# Side-chain swaps in a minibinder against a Bacillaceae IDEAL domain protein

The target is an IDEAL domain-containing protein from Bacillaceae, and the sequence used here may be a single domain of it.

Target sequence: MENVKNHYKSLLLDYQEASRVFIETGRMSLLAYALERLEQFERKFIEAYSLEELLELQLELFPDGTLTTSEVI

The starting binder is a helical miniprotein of 72 residues: MSEEARQVWEDARETLRDALNGKASIEDLEAARDQVARAIDANAGNPIVVRHFRFLLQDLEFVITGFERLNQ

A model of the two together, with the target as the first chain:
């Protein structure tokens, strides 16, 4: 479970960074790739557990309720 | 979480993915944003739904802003 949580955290952080790059540069391909990887993990997780457990995991990893921040722009 | 809330979440994520791959428009993103905002209001009594949908709402607005910048 710890490795699964660390992997998901890594994917979410990659998505946040790709979002920042998209806003700063207009480069969509990095964000599209990061989202694809994130969704593949999420599908496998939901199949093994549930959507509700995925959402709880998101809240555990980012308790402030934000996956991206518009303030960085 | 209700089946209706789950469907709104899944539809909005699909719209976001489609837009980033050139298969959906900024108008599709704006419709998804509005649908998620309505879902937040409809589920105000469920803090788990509200918090997760605020994540999604912020992502949608972020991408909409990015597309607007690309068109300028």
């Amino acid at each position: 479970m710890e490795n699964v949580k660390n992997h998901y955290k890594s994917l979410l952080l990659d998505y946040q960074e790709a979002s920042r790059v998209f806003i700063e540069t207009g480069r969509m391909s990095l964000l599209a790739y990061a989202l694809e990887r994130l969704e593949q993990f999420e599908r496998k997780f939901i199949e093994a557990y549930s959507l509700e457990e995925l959402l709880e995991l998101q809240l555990e990893l980012f308790p402030d309720g934000t996956l991206t921040t518009s303030e960085v722009i | 979480m209700s089946e209706e809330a789950r469907q709104v979440w899944e539809d909005a994520r699909e719209t976001l993915r489609d837009a980033l791959n050139g298969k959906a428009s900024i108008e599709d993103l704006e419709a998804a944003r509005d649908q998620v905002a309505r879902a937040i209001d409809a589920n105000a009594g469920n803090p788990i739904v509200v918090r997760h949908f605020r994540f999604l709402l912020q992502d949608l607005e972020f991408v909409i802003t990015g597309f607007e910048r690309l068109n300028q």

The site on the target is mostly helical and mixes hydrophobic residues, such as Phe22, Ile23, Leu35 and Leu55, with polar and acidic ones, such as Glu39, Glu42 and Gln58. All structures and binding effects described here are computed, and none is measured in a laboratory.

Each candidate makes swaps in the working design, the best binder so far, and is compared with it.

## 1. Arg69Ala/Leu70Phe

Arg69Ala/Leu70Phe, at the end of helix 3, comes out about level with the start in the prediction. The starting binder has no reliable placement on the target, so there are no earlier contacts to compare. Phe70 lies against target Ile23, Thr25 and Gly26, while Ala69 makes no lasting contact. The start remains the working design.

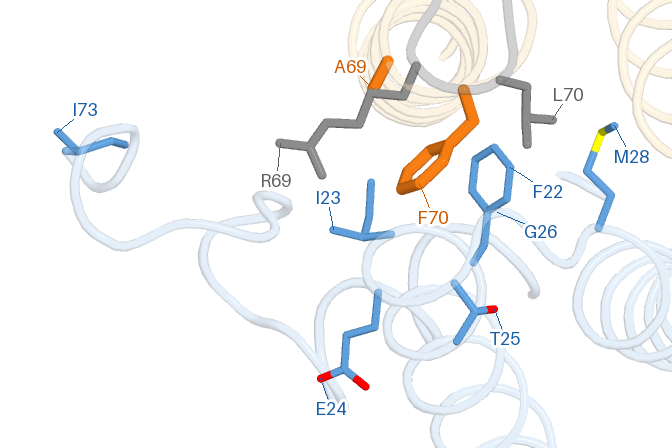
Leu70Phe and Arg69Ala near target Phe22, Ile23, Thr25 and Gly26, with old side chains in gray, new ones in orange and target residues in blue. Only one of the repeated predictions is pictured each time, with dashes for its possible hydrogen bonds; the text follows the consensus of the predictions, so the two can differ.

## 2. Arg51Asn/Phe62Asp

Arg51Asn/Phe62Asp, both in helix 3, comes out far ahead in the prediction. The binder now takes a defined position, with Asn51 against target Leu59 and Asp62 against target Ile23. Shorter side chains may let the helix settle along the site, though neither swap can be credited alone. Both enter the working design.

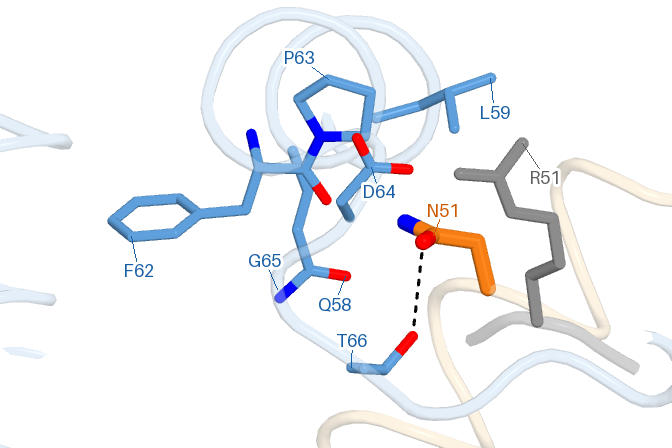
Arg51Asn beside target Gln58, Leu59 and the stretch from Phe62 to Thr66.

## 3. Arg13Ala/Phe55Leu

Arg13Ala/Phe55Leu is predicted to be severely damaging and is dropped. In the working design, Arg13 on helix 1 rests on target Leu35 and forms salt bridges with Glu39 and Glu42. Phe55 on helix 3 sits among target Leu12, Gln58 and Phe62. With both the charge and the ring removed, the binder can no longer be placed reliably, and either loss could be responsible.

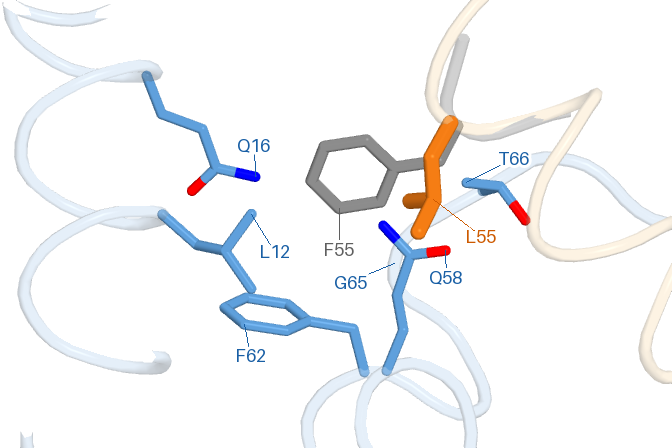
Phe55Leu laid onto the earlier design's pose, among target Leu12, Gln16, Gln58 and Phe62.

## 4. Arg13Val/Arg54Pro

Arg13Val/Arg54Pro falls far behind in the prediction and is discarded. No convincing complex forms. Valine cannot replace the salt bridges from Arg13 to target Glu39 and Glu42. Binder Arg54 has no stable contact to lose, but proline removes a backbone hydrogen bond and may distort helix 3.

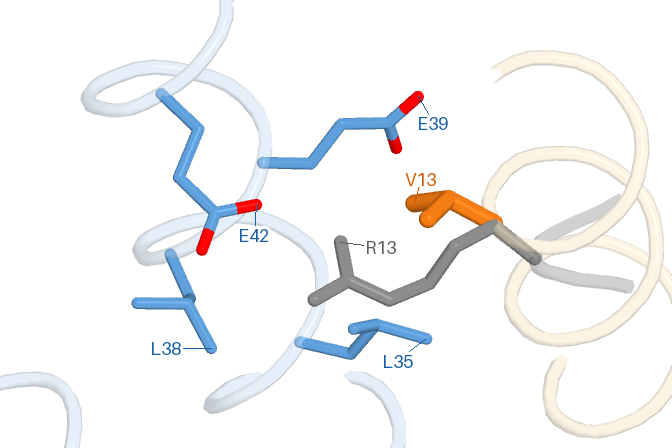
Arg13Val with target Leu35, Leu38, Glu39 and Glu42.

## 5. Arg13Asn/Leu20Lys/Phe55His

Arg13Asn/Leu20Lys/Phe55His is predicted to be tolerated, with no gain, and is not kept. The binder docks differently. Position 13 leaves the target's glutamates for Phe22 and Leu31, and position 20 leaves target Met28, Leu31 and Ala32 for Ile23. His55 meets target Leu67. Because the arrangement changes, the result says little about how these residues would suit the previous one.

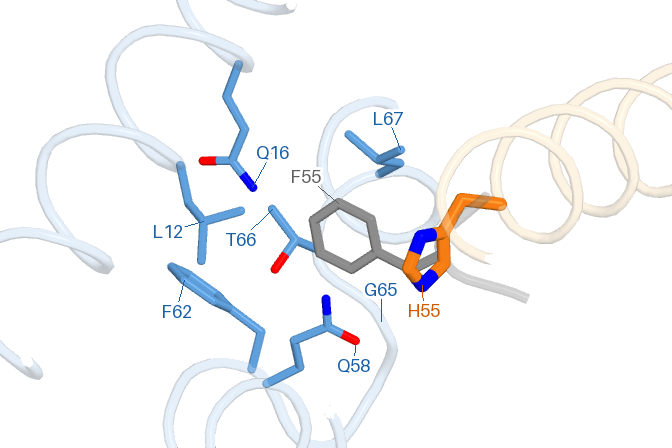
Phe55His with target Leu12, Gln58, Phe62 and Leu67.

## 6. Arg17Trp/Arg54Met

With Arg17Trp/Arg54Met, the candidate comes out far behind in the prediction and is set aside. Arg17 on helix 1 normally forms a salt bridge with target Glu39, and the variant has no dependable placement. A bulky neutral ring at an acidic patch is a plausible cause, although the swap at the noncontacting position 54 may contribute.

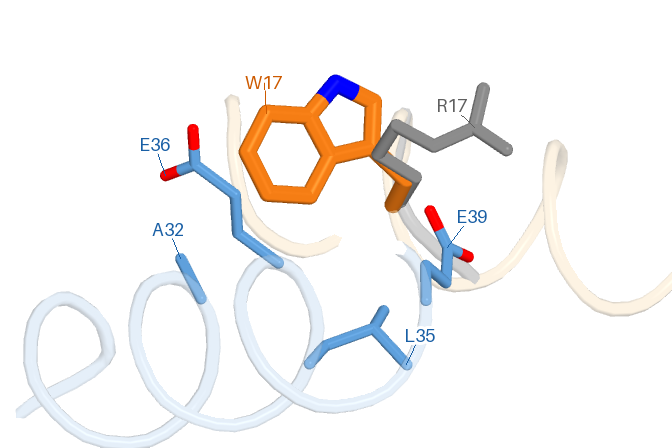
Arg17Trp near target Ala32, Leu35, Glu36 and Glu39.

## 7. Leu20Phe/Phe67Met/Arg69Tyr

Leu20Phe/Phe67Met/Arg69Tyr is predicted to be damaging. Phe20 keeps the leucine's contacts with target Met28, Leu31 and Ala32 and adds Leu35. However, Met67 only grazes target Phe22 and Met28, where phenylalanine sits snugly, and Tyr69 loses the arginine's contact with target Ile23. Looser packing at the end of helix 3 may outweigh any gain on helix 1. The working design stands.

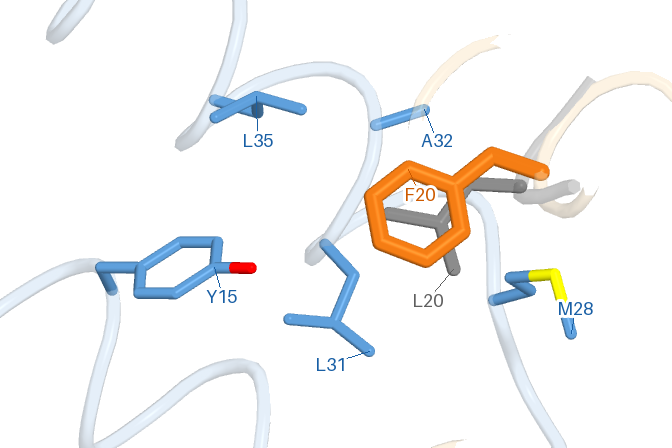
Leu20Phe among target Met28, Leu31, Ala32 and Leu35.

## 8. Ile48Pro/Arg69Pro

Ile48Pro/Arg69Pro leaves the prediction about unchanged and is not adopted. Ile48 touches only target Leu55, whereas Pro48 also reaches Glu56 and Leu59. It lies in the first turn of helix 3, where proline is usually well accommodated. Binder Leu16 and Leu20 pick up target Leu35 as Arg13 releases it, and Asp62 gains a hydrogen bond to target Ser19. Meanwhile, position 69 loses target Ile23 and Leu70 loses target Phe22, so the effects may cancel.

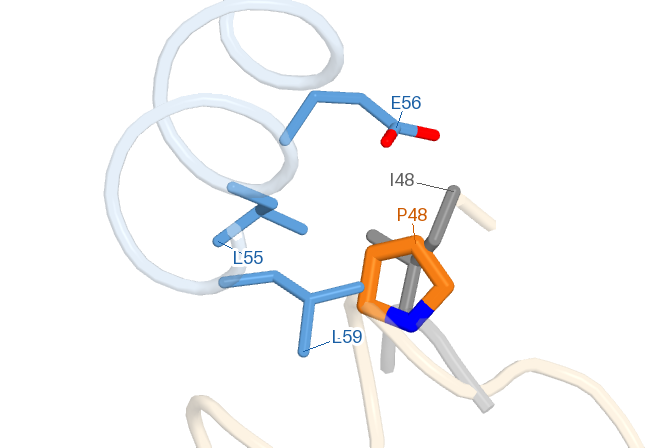
Ile48Pro beside target Leu55, Glu56 and Leu59.

## 9. Asn51Ile/Arg54Met

Asn51Ile/Arg54Met comes out behind in the prediction and is dropped. Ile51 still meets target Leu59, and position 54 still has no regular partner. Binder His52 gains a hydrogen bond to the backbone of target Leu55, but binder Trp9, Arg13 and Phe55 lose target Ile46, Leu35 and Phe62, respectively. The branched isoleucine may shift how the binder sits.

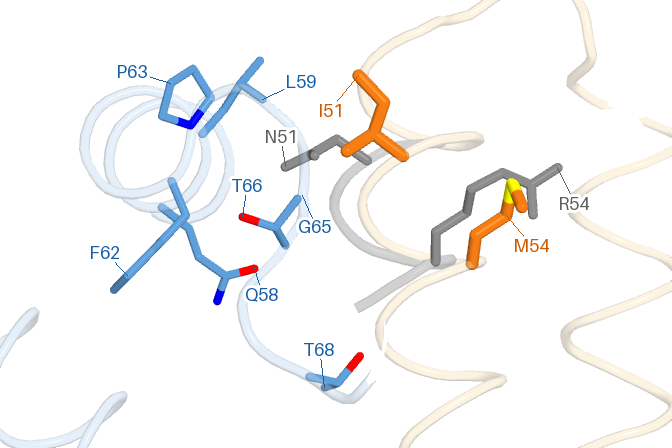
Asn51Ile and Arg54Met near target Gln58, Leu59, Phe62 and Gly65.

## 10. Leu16Pro/Ala19Ile/Arg54Thr

The prediction puts Leu16Pro/Ala19Ile/Arg54Thr behind the working design, so it is not kept. All three positions make marginal contact at most, before and after. Elsewhere, Asn51 gains a hydrogen bond to the backbone of target Pro63 and Arg17 leans on target Glu39, while Arg13 leaves target Leu35. These contacts do not explain the result, but proline inside helix 1 is a likely cost.

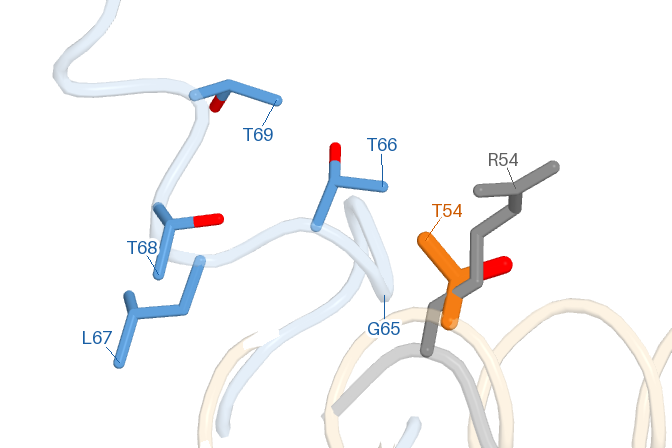
Arg54Thr beside the target segment from Gly65 to Thr69.

## 11. Leu20Val/Ile48Pro

Leu20Val/Ile48Pro is predicted to be advantageous and becomes the working design. The smaller Val20 retains target Met28, Leu31 and Ala32, and Pro48 again spans target Leu55, Glu56 and Leu59. Binder Leu16 replaces Arg13 on target Leu35, and Asp62 hydrogen-bonds to target Ser19, although Arg17 nears the like charge of target Arg43. Comparison with candidate 8 suggests either that Val20 helps or that Arg69Pro masks a benefit of Pro48 there.

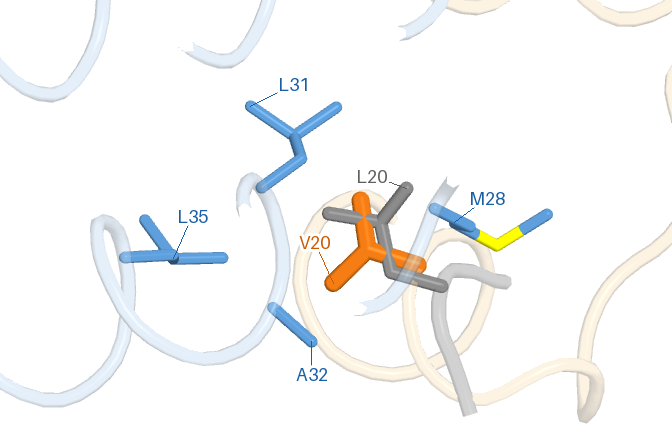
Leu20Val among target Met28, Leu31, Ala32 and Leu35.

## 12. Leu16His/His52Trp/Gly66Tyr

Leu16His/His52Trp/Gly66Tyr is predicted to be strongly damaging and is discarded. Position 16 trades target Leu35 for Tyr15. Trp52 adds target Glu42 and Leu54 but loses the histidine's hydrogen bond to Gln58. Tyr66 covers target Phe22, Gly26 and Met28, where glycine makes little contact. Despite further new contacts from binder Arg13 and Asp59, Trp9 comes away from target Ile46 and Leu51, so the added bulk may prop part of the interface open.

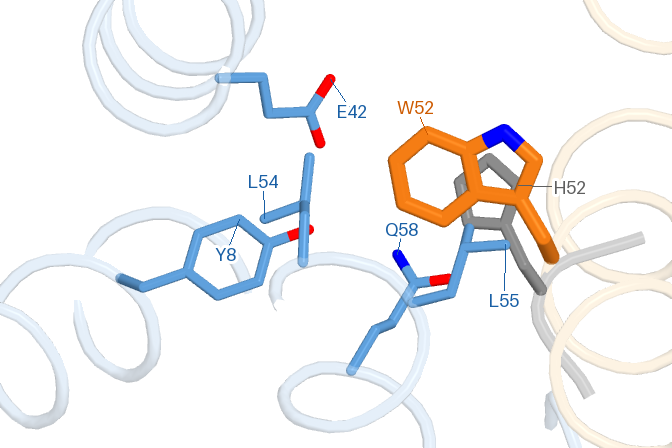
His52Trp with target Glu42, Leu54, Leu55 and Gln58.

## 13. His52Phe/Asp59Ser/Val63Thr

His52Phe/Asp59Ser/Val63Thr, all in helix 3, comes out ahead in the prediction and is carried forward. Phe52 gives up the hydrogen bond to target Gln58 but adds Leu54 to its contacts with Leu55 and Gln58, a plausible match for a nonpolar ring. Ser59 stays on target Tyr15 without the aspartate's charge, while Thr63 loosens from target Phe22. Binder Arg13 and Thr65 gain packing on target Glu39 and Ile23, as Leu16 and Asp62 slip from target Leu35 and Ser19. The gain belongs to the set.

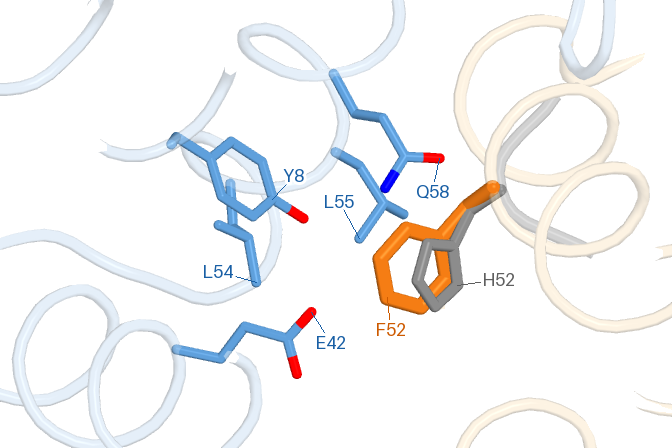
His52Phe with target Tyr8, Leu54, Leu55 and Gln58.

## 14. Leu16Ile/Ala19Leu/Asn51His

Leu16Ile/Ala19Leu/Asn51His lands far behind in the prediction and is dropped. Ile16 reaches target Leu35, and Leu19 only brushes target Met28. His51 keeps the asparagine's hydrogen bonds to the backbone of target Phe62 and Gly65 and adds one to Gln58. However, Arg13 loses its salt bridge to target Glu39, and Leu70 leaves target Phe22. Fitting the larger residues may cost more at a distance than it gains locally.

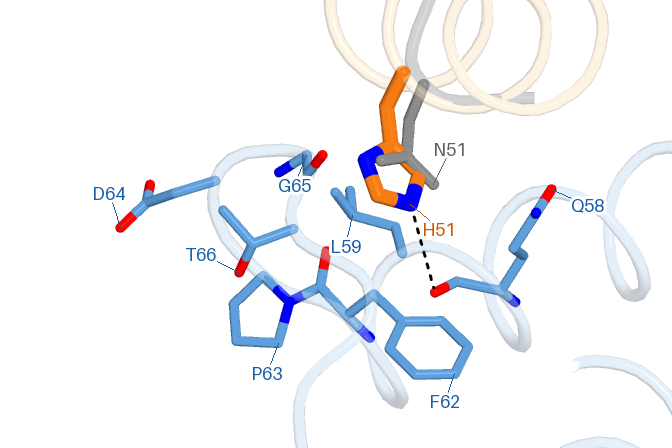
Asn51His beside target Gln58, Leu59, Phe62 and Gly65.

## 15. Asp28Glu/Arg69Lys

Asp28Glu/Arg69Lys is predicted to be tolerated without benefit, and the working design stays. Position 28 on helix 2 remains out of steady contact. Lys69 keeps the arginine's hydrogen bond to the backbone of target Ile23 and also rests against that residue. Both swaps preserve charge, which fits the even result.

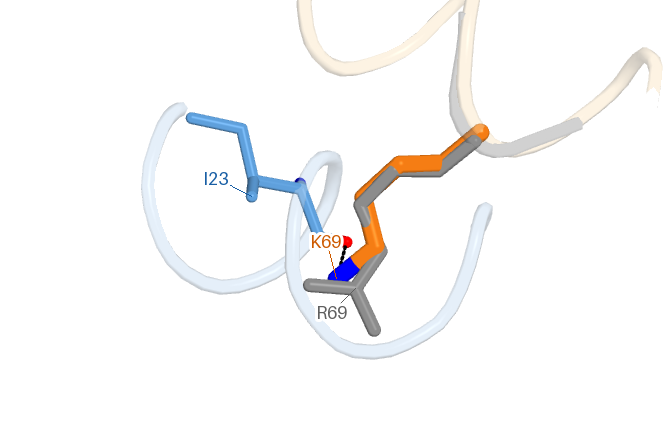
Arg69Lys next to target Ile23.

## 16. Glu3Pro/Pro47Arg/Phe67Leu

Glu3Pro/Pro47Arg/Phe67Leu is predicted to be advantageous, and all three swaps join the working design. Arg47 lies against target Leu59, which proline only skims. Leu67 keeps target Phe22 but gives up Met28, and position 3 has no lasting contact either way. Binder Leu16 regains target Leu35, while Asn51 loses its hydrogen bond to target Gly65. Removing a glutamate and adding an arginine may also suit this acidic target, but no swap is isolated.

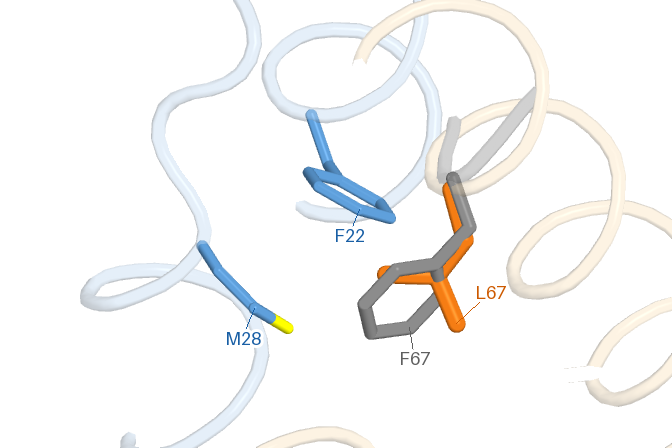
Phe67Leu beside target Phe22 and Met28.

## 17. Ala31Arg/Val50Ala/Phe52His

With Ala31Arg/Val50Ala/Phe52His, the candidate comes out behind in the prediction and is not kept. Positions 31 and 50 do not engage the target. His52 restores the hydrogen bond to target Gln58 but loses Leu54. Binder Met1 leaves target Leu55, and Arg47 gains a salt bridge to target Asp64. Together with candidate 13, this suggests that position 52 prefers nonpolar packing, although both comparisons include other swaps.

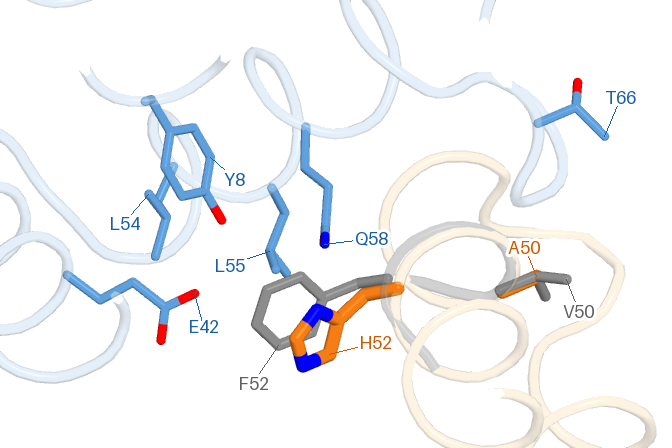
Phe52His and Val50Ala with target Leu54, Leu55, Gln58 and Thr66.

## 18. Gln35Ala/Val49Ala

Gln35Ala/Val49Ala is predicted to be damaging and is set aside. Binder position 35 on helix 2 has no stable target contact, and position 49 just grazes target Leu55 with either side chain. The contacts offer no explanation, and the cost may lie within the binder's own fold.

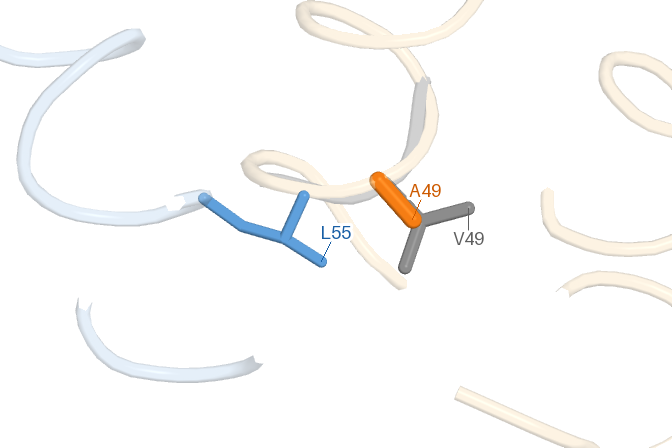
Val49Ala near target Leu55.

## The final design

Candidate 16 is the best overall. It carries Glu3Pro/Leu20Val/Pro47Arg/Ile48Pro/Arg51Asn/His52Phe/Asp59Ser/Phe62Asp/Val63Thr/Phe67Leu and comes out far ahead of the start in the prediction, with a confidently modelled interface.

Final sequence: MSPEARQVWEDARETLRDAVNGKASIEDLEAARDQVARAIDANAGNRPVVNFFRFLLQSLEDTITGLERLNQ

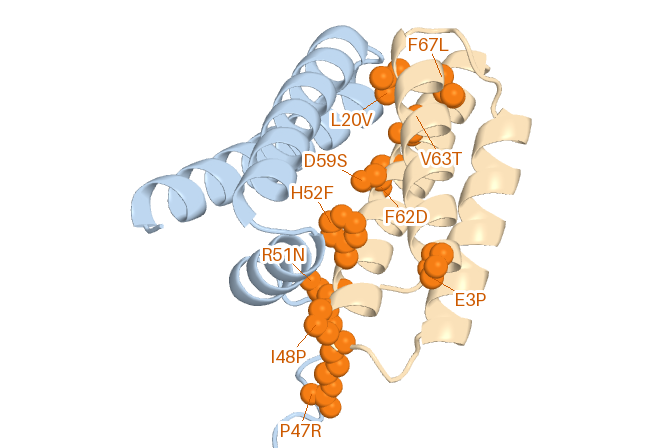
The whole final complex, with the target in pale blue, the binder in pale orange and side chains that differ from the start as orange spheres.

## What this target wants from a binder

The predictions favor a binder that presents helices 1 and 3, although individual preferences are inferred from grouped swaps. On helix 1, they favor arginines at 13 and 17 opposite target Glu39 and Glu42. Hydrophobic residues flank them: Trp9 on target Ile46 and Leu51, Leu16 on target Leu35, and a compact Val20 on target Leu31 and Ala32.

On helix 3, they favor Arg47 and Pro48 against target Leu59, followed by a small polar Asn51 that hydrogen-bonds to the backbone of target Phe62 and Asp64. Phenylalanine suits position 52, on target Leu54 and Leu55, and position 55, among target Leu12, Tyr15, Gln16 and Gln58. Small polar residues at 59 and 62 meet target Tyr15 and Ile23. Leucines at 67 and 70 cover target Phe22, and arginine or lysine at 69 reaches the backbone of target Ile23.

The predictions argue against removing the helix 1 salt bridges, placing proline in mid-helix, or enlarging several interface residues at once. Extra contacts at one position can come with losses across the rest of the site.